Reshaping a minibinder for a plant SCP2 domain

The target is an SCP2 sterol-binding domain-containing protein from Mesangiospermae.

Target sequence: MASSDLKSAALMDQMKAHFSTDAGKAITKKIGLVYQINIAPKKIGFNEEIYVVDLKKGEVTKGPYEGGKPDATFSFTDADFIKIATGKMNPQFAFMRGAMKVKGSLSAAQKFTPDIFPKPSKM

Starting binder: SEDFDRVFSPELREEMRREYMALMEEAERRYGPGSPAARAVDDMNFDRLMREYKERALRARAAQ

Co-folded model of the target and the binder:
């Protein structure tokens, strides 16, 4: 199995752990959808790695969704995904600037919120 | 049930993006960059534009 060169791979691990917390379980119950996340090293559409964020089961896996068609698919560059996941860019702004591309169910896409990501730690 | 790409064509998304960016720029001129007033206007404009463009696209589809 080839390793990931994307910095977002660590964020995917953090998201998986988030879904085991009380806050993460609340958001998985609230949304209850399956999202595909395509992450490109530099340019959307090129050399993308595919992740599945399954908010029905609270799981994050690498590779295409084996349970059928995801409810929505989002595409980012690695750098932009990191900004969104760490709260440096909100998804609404990312969509309006073209930093996030969206496909699939309109209603499913509209439920994509920052609560899916763990909150940054503060001292 | 509506597919995002069927409601928000690339052309419609670009039109909405240009309008949003112009409104954001005007709010910053009027109220100051990064001000609470400018941010409130930006949030209101985002919500309004998403609603209006969605309604426009769905009405056009329903008329077919």
């Amino acid at each position: 199995m080839a390793s990931s060169d994307l910095k977002s791979a660590a964020l995917m691990d953090q998201m998986k752990a988030h879904f085991s917390t009380d806050a993460g379980k609340a958001i998985t119950k609230k949304i209850g959808l399956v999202y595909q996340i395509n992450i490109a090293p530099k340019k959307i559409g090129f050399n993308e790695e595919i992740y599945v964020v399954d908010l029905k089961k609270g799981e994050v896996t690498k590779g295409p969704y084996e349970g059928g068609k995801p409810d929505a698919t989002f595409s980012f560059t690695d750098a932009d995904f990191i900004k969104i996941a760490t709260g440096k860019m909100n998804p609404q702004f990312a969509f309006m600037r073209g930093a996030m591309k969206v496909k699939g169910s309109l209603s499913a896409a509209q439920k994509f919120t920052p609560d899916i990501f763990p909150k940054p730690s503060k001292m | 049930s509506e597919d995002f790409d069927r409601v928000f064509s690339p052309e419609l998304r670009e039109e909405m993006r240009r309008e949003y960016m112009a409104l954001m720029e005007e709010a910053e001129r009027r109220y100051g960059p990064g001000s609470p007033a400018a941010r409130a206007v930006d949030d209101m404009n985002f919500d309004r534009l998403m609603r209006e463009y969605k309604e426009r696209a769905l009405r056009a589809r329903a008329a077919q």

All structures and binding effects here are model predictions, so experiments might show something different.

Does the R13→E + R17→S candidate retain less affinity than the starting design? Yes, it is predicted to retain less. These arginines in the binder's first helix rest against target F95 and M96, respectively, and without them the binder cannot be placed reliably. Their long side chains may help cover this hydrophobic patch. The starting design remains the incumbent, our best so far.

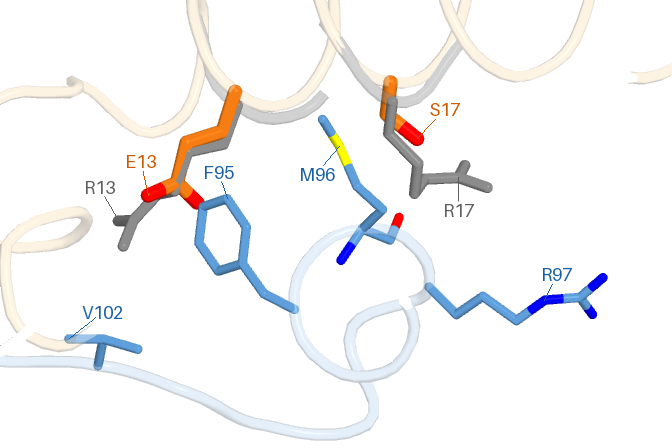
R13→E + R17→S laid onto the starting pose, with old side chains gray, new ones orange, and target F95, M96, R97 and V102 blue. Here and below, any dashes link polar atoms that lie close in one sampled model; some don't hold up in repeat predictions, and the text doesn't count them.

How should D5→E + R17→S + A57→G rank against the incumbent? Far above it in predicted binding, so all three mutations are carried forward. The small S17 trades packing on target M96 for a hydrogen bond to its backbone. Binder R13 gains a hydrogen bond to the backbone of target F95, and binder M21 settles on target F93 and M96, although binder Y20 leaves F93.

In the binder's opening loop, E5 lies against target K103 as D5 did, while position 57 in the second helix has no lasting contact either way. A closer fit of the first helix may explain the gain, but no mutation can take sole credit.

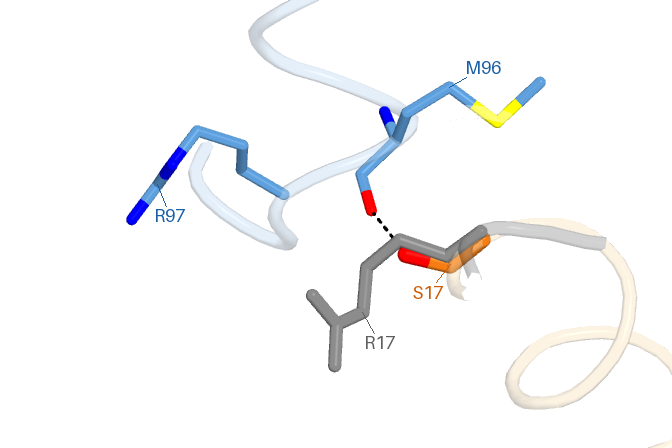
R17→S beside target M96 and R97.

Does E2→A + R13→N compromise recognition of the target? Yes, predicted recognition suffers badly. The shorter N13 only grazes target F95, losing the arginine's packing and hydrogen bond. Binder V7 also leaves target L106, and binder M21 leaves target F93 and M96. A2 forms a backbone hydrogen bond with target L106, apparently too little to compensate.

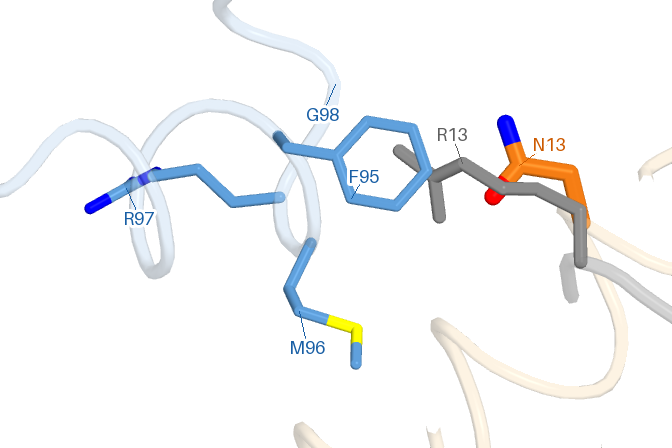
R13→N near target F95, M96, R97 and G98.

What consequence does R13→M + M21→E have for binding? Essentially none is predicted, and the incumbent stays. M13 still lies against target F95, without the hydrogen bond. E21 gives up methionine's contacts with target F93 and M96 but forms a salt bridge with target R97. The new charge pair may offset those losses.

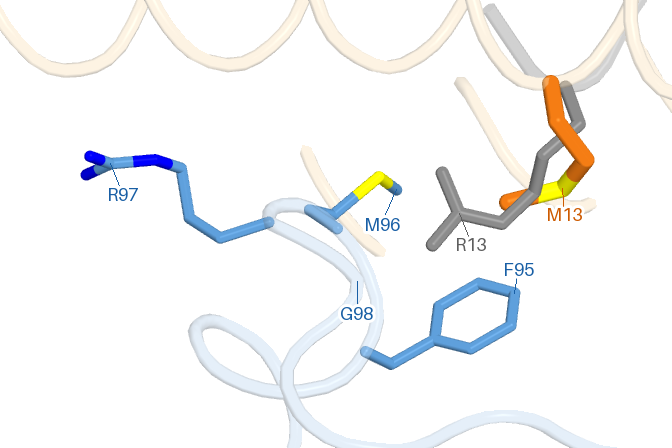
R13→M near target F95, M96, R97 and G98.

What does M16→F + F46→M do to affinity? It lowers the predicted affinity. In the first helix, F16 keeps target M96 but loses F95. In the second, M46 keeps target Q92 but exchanges M96 for N90 and F93. The binder's loop contacts rearrange too, with F8 moving from target L106 to F95 and M96, and E5 leaving target K103. Swapping rigid rings and flexible chains seems to disturb the fit even though both positions stay hydrophobic.

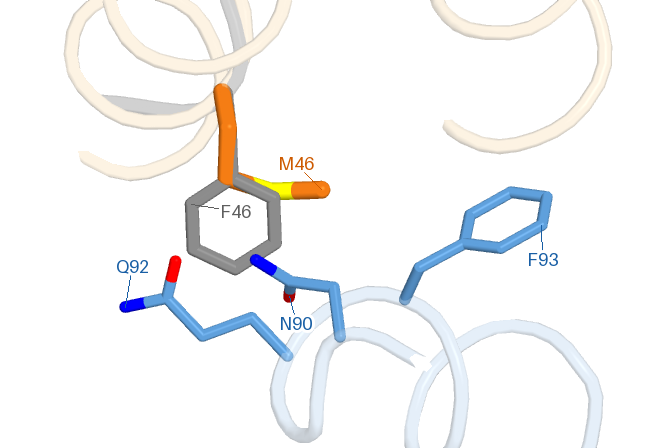
F46→M near target N90, Q92 and F93, with the old binder laid onto the new pose.

Is binding stronger or weaker with M16→V + F46→V? Weaker, according to the prediction. The short, branched V16 reaches target M96 but no longer F95, while V46 still meets target Q92 and M96 and adds F93. New contacts appear elsewhere, including a hydrogen bond from binder K54 to target Q110, but binder M21 comes away from target F93, M96 and R97. The larger originals probably fill this surface better.

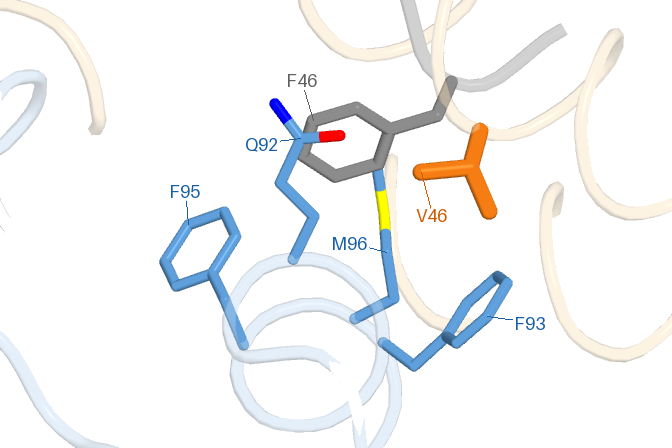
F46→V beside target Q92, F93, F95 and M96.

Does the R13→H + S17→K candidate retain less affinity than the incumbent? Yes, its modelled affinity is lower. H13 preserves both the packing on target F95 and the hydrogen bond to its backbone. K17, however, loses serine's hydrogen bond and merely brushes target M96 and R97, while binder V7 and F8 leave target L106. A long, positive side chain may sit poorly beside target R97, though the histidine could contribute too.

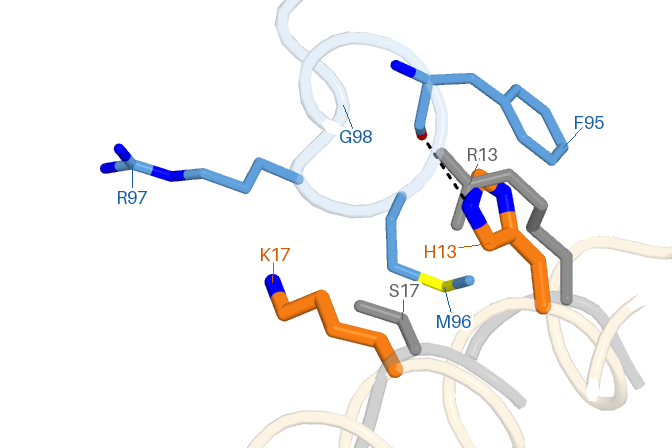
R13→H + S17→K near target F95, M96, R97 and G98.

Where does F46→R + K54→F rank against the incumbent? Far below it in predicted binding. These second-helix residues had distinct partners, with F46 against target Q92 and M96, and K54 against target L106. The candidate has no dependable bound arrangement, so its contacts cannot be read. Putting a charge where a ring covered target M96 is one plausible cause.

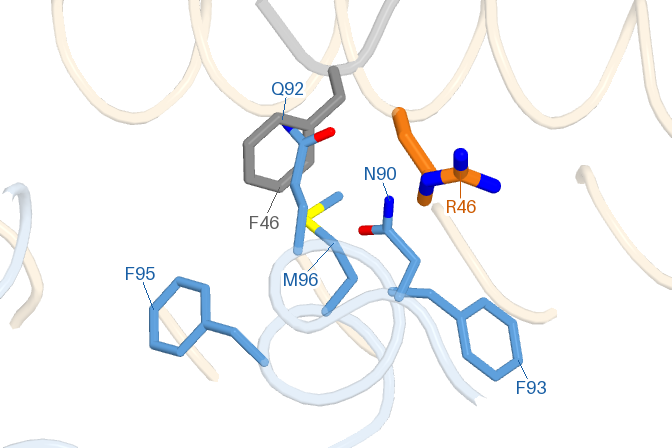
F46→R near target N90, Q92, F93, F95 and M96.

Does Y20→L + M50→L compromise recognition? Yes, severely in the prediction. Binder Y20 covered target M96 from the first helix, and binder M50 met target F95 and M96 from the second. With two leucines, no convincing complex emerges. Leucine is hydrophobic, but it may lack the broad face or flexible reach needed here.

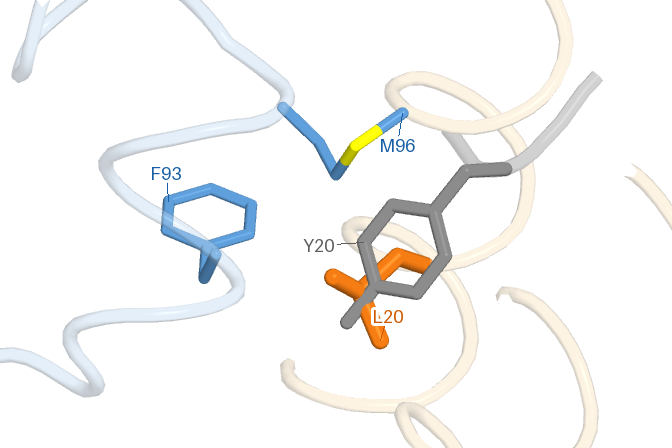
Y20→L beside target F93 and M96.

What happens to binding with S1→A + E2→G + E5→D? It is predicted to become much weaker. All three mutations lie in the opening loop. A1 loses a faint contact with target S105, G2 skims target G104 as before, and the shorter D5 keeps only marginal contact with target V102 and K103. Lost packing on K103 and glycine's added flexibility could both loosen the loop.

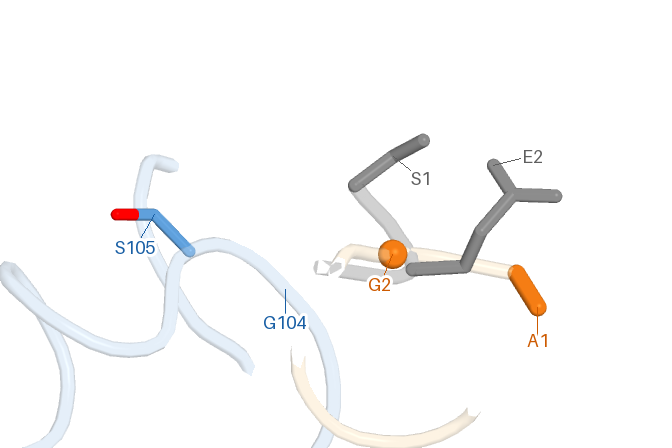
S1→A + E2→G near target G104 and S105.

What does F4→L + M16→A do to affinity? Computed affinity falls sharply. Binder F4 had nestled against target F95, V102 and L106 while its backbone hydrogen-bonded to target G104, and binder M16 had covered target F95 and M96. The candidate's position on the target is uncertain. Shrinking both side chains probably removes too much of the hydrophobic packing around F95.

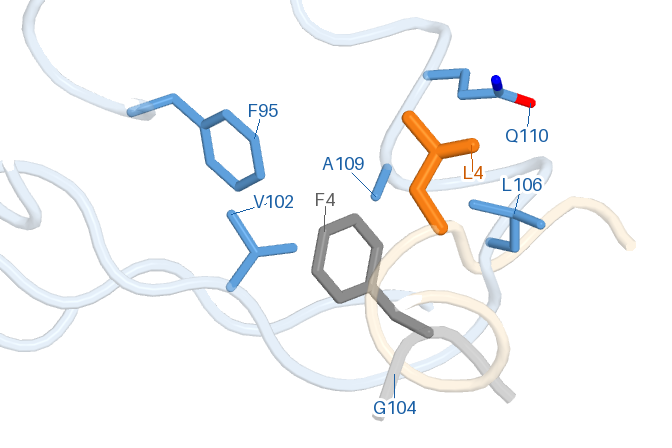
F4→L laid onto the earlier pose, near target F95, V102, G104, L106, A109 and Q110.

Stronger or weaker: which describes binding with D3→S + E5→D + M50→R? Much weaker, as modelled, and without a trustworthy placement. In the incumbent's loop, D3 only brushes target G104 through L106, while E5 rests on target K103. Binder M50 lies against target F95 and M96, where arginine's charge would probably be unwelcome, although the loop mutations may share the blame.

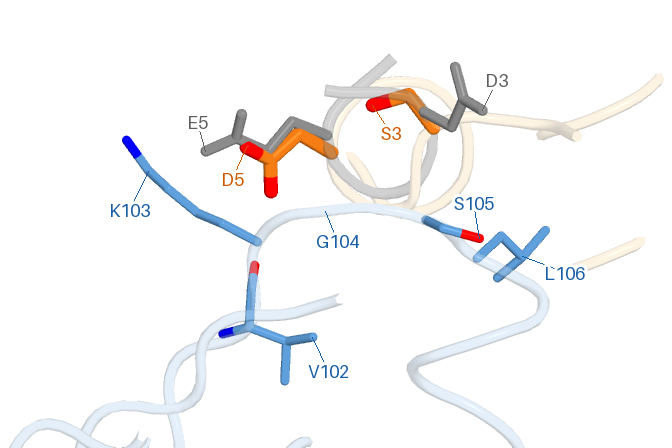
D3→S + E5→D along target V102 through L106.

Does the R13→E + S17→R + D43→A candidate hold less affinity than the incumbent? Yes, it is expected to hold less. E13 stays against target F95 without the hydrogen bond. R17 bonds to that backbone instead of target M96's and packs against M96, but brings its positive charge near target K101. A43, in the second helix, remains peripheral. Charge repulsion may contribute, as may binder M21 losing target F93 and M96.

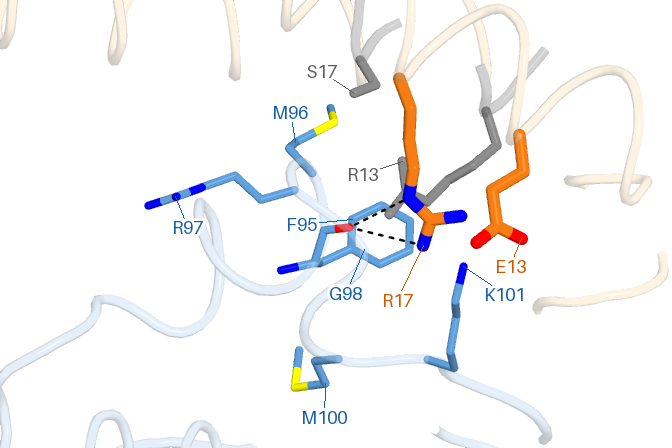
R13→E + S17→R near target F95, M96, R97 and K101.

How should D3→T + R6→E rank against the incumbent? Above it in predicted binding, making this the new incumbent. In the loop, T3 now packs against target G104, which aspartate only grazed, though binder M50 loses target M96. An uncharged side chain may lie more comfortably on the backbone that glycine leaves exposed. Position 6 has no persistent contact before or after, so contacts cannot explain any effect of its charge reversal.

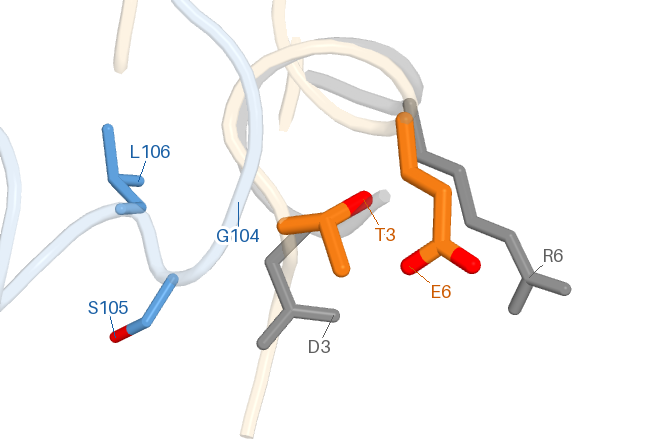
D3→T + R6→E near target G104, S105 and L106.

Is recognition compromised by S1→I + E2→A + D43→I? Yes, the predicted loss is large. Neither isoleucine finds a steady partner on the target, and A2 loses the backbone hydrogen bond that E2 makes with target L106 in this incumbent. Binder T3 also leaves target G104, and target M96 loses binder M21 while regaining M50. A loosened loop is plausible, but alanine made that same bond earlier, so it does not inherently prevent it.

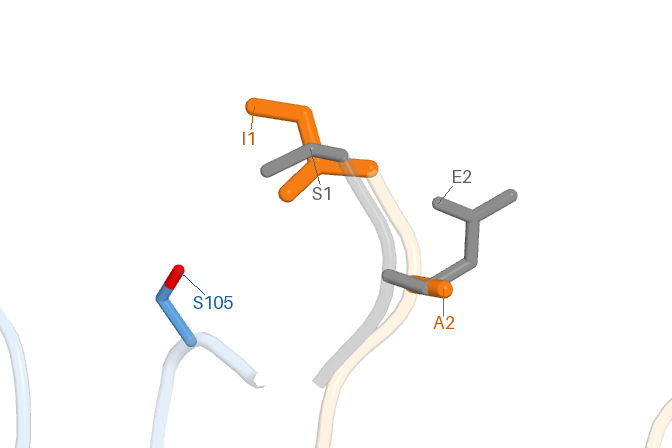
S1→I + E2→A near target S105.

What consequence does Y20→R + M21→F have for binding? Modelled binding becomes far weaker. These first-helix neighbours both covered target M96, with M21 also reaching target F93 and R97. The candidate cannot be positioned with confidence. Arginine may be too polar for the patch, and phenylalanine too rigid to follow its contours.

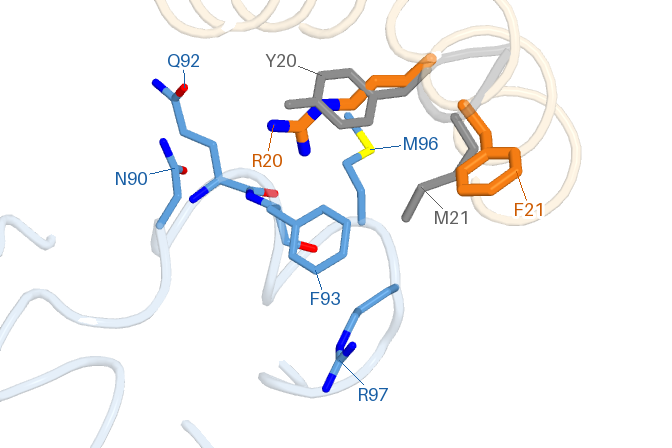
Y20→R + M21→F laid onto the earlier pose, near target N90, Q92, F93, M96 and R97.

What does T3→L + R13→E do to affinity? It raises the predicted affinity, and both mutations are kept. L3 rests on target G104 as threonine did, perhaps offering more nonpolar surface. E13 keeps the packing on target F95 but drops the hydrogen bond, so the contacts alone do not explain the gain. R13→E also appeared in two candidates that fared worse, a reminder that the accompanying mutations matter.

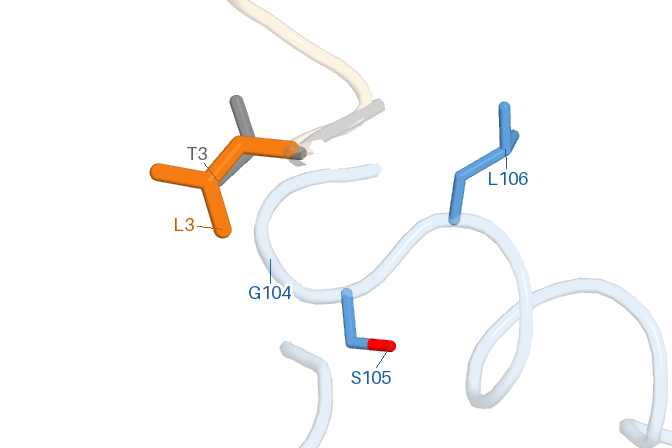
T3→L beside target G104, S105 and L106.

That candidate is the best overall, with a confidently modelled interface and far better predicted binding than the start. Its net mutations are D3→L + D5→E + R6→E + R13→E + R17→S + A57→G.

Final binder: SELFEEVFSPELEEEMSREYMALMEEAERRYGPGSPAARAVDDMNFDRLMREYKERGLRARAAQ

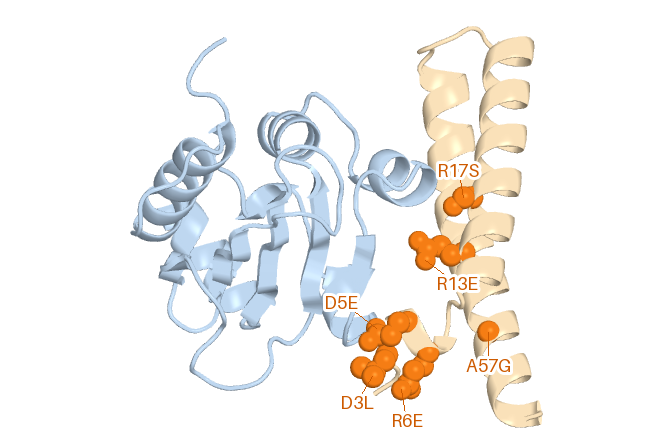
The final complex, with the target pale blue, the binder pale orange, and side chains that differ from the start as orange spheres.

The predictions favor a binder that surrounds target F93, F95 and M96 with well-fitted hydrophobic side chains. Here that means aromatic rings at binder positions 4, 20 and 46, and flexible methionines at 16, 21, 24 and 50. They also favor a small hydrogen-bonding serine at 17, facing the backbone of target M96. Position 13 is more permissive, with arginine, methionine and glutamate all able to lie against target F95, and glutamate at 21 is tolerated in a candidate where it pairs with target R97.

In the opening loop, the favored design has binder E2 and F4 making backbone hydrogen bonds to target L106 and G104, respectively. It places an uncharged residue at 3 and glutamate at 5, which packs against target K103 and bonds to the backbone of G104. Binder F8 and K54 add cover for target L106.

Since every candidate combines mutations, the cautions are inferences. The predictions argue against shrinking binder positions 4, 16 and 46, putting arginine at 20, 46 or 50, using long positive side chains at 17, and shortening E2 or E5. Even exchanges between hydrophobic residues fare poorly here, suggesting that this target asks for a matching shape as well as nonpolar chemistry.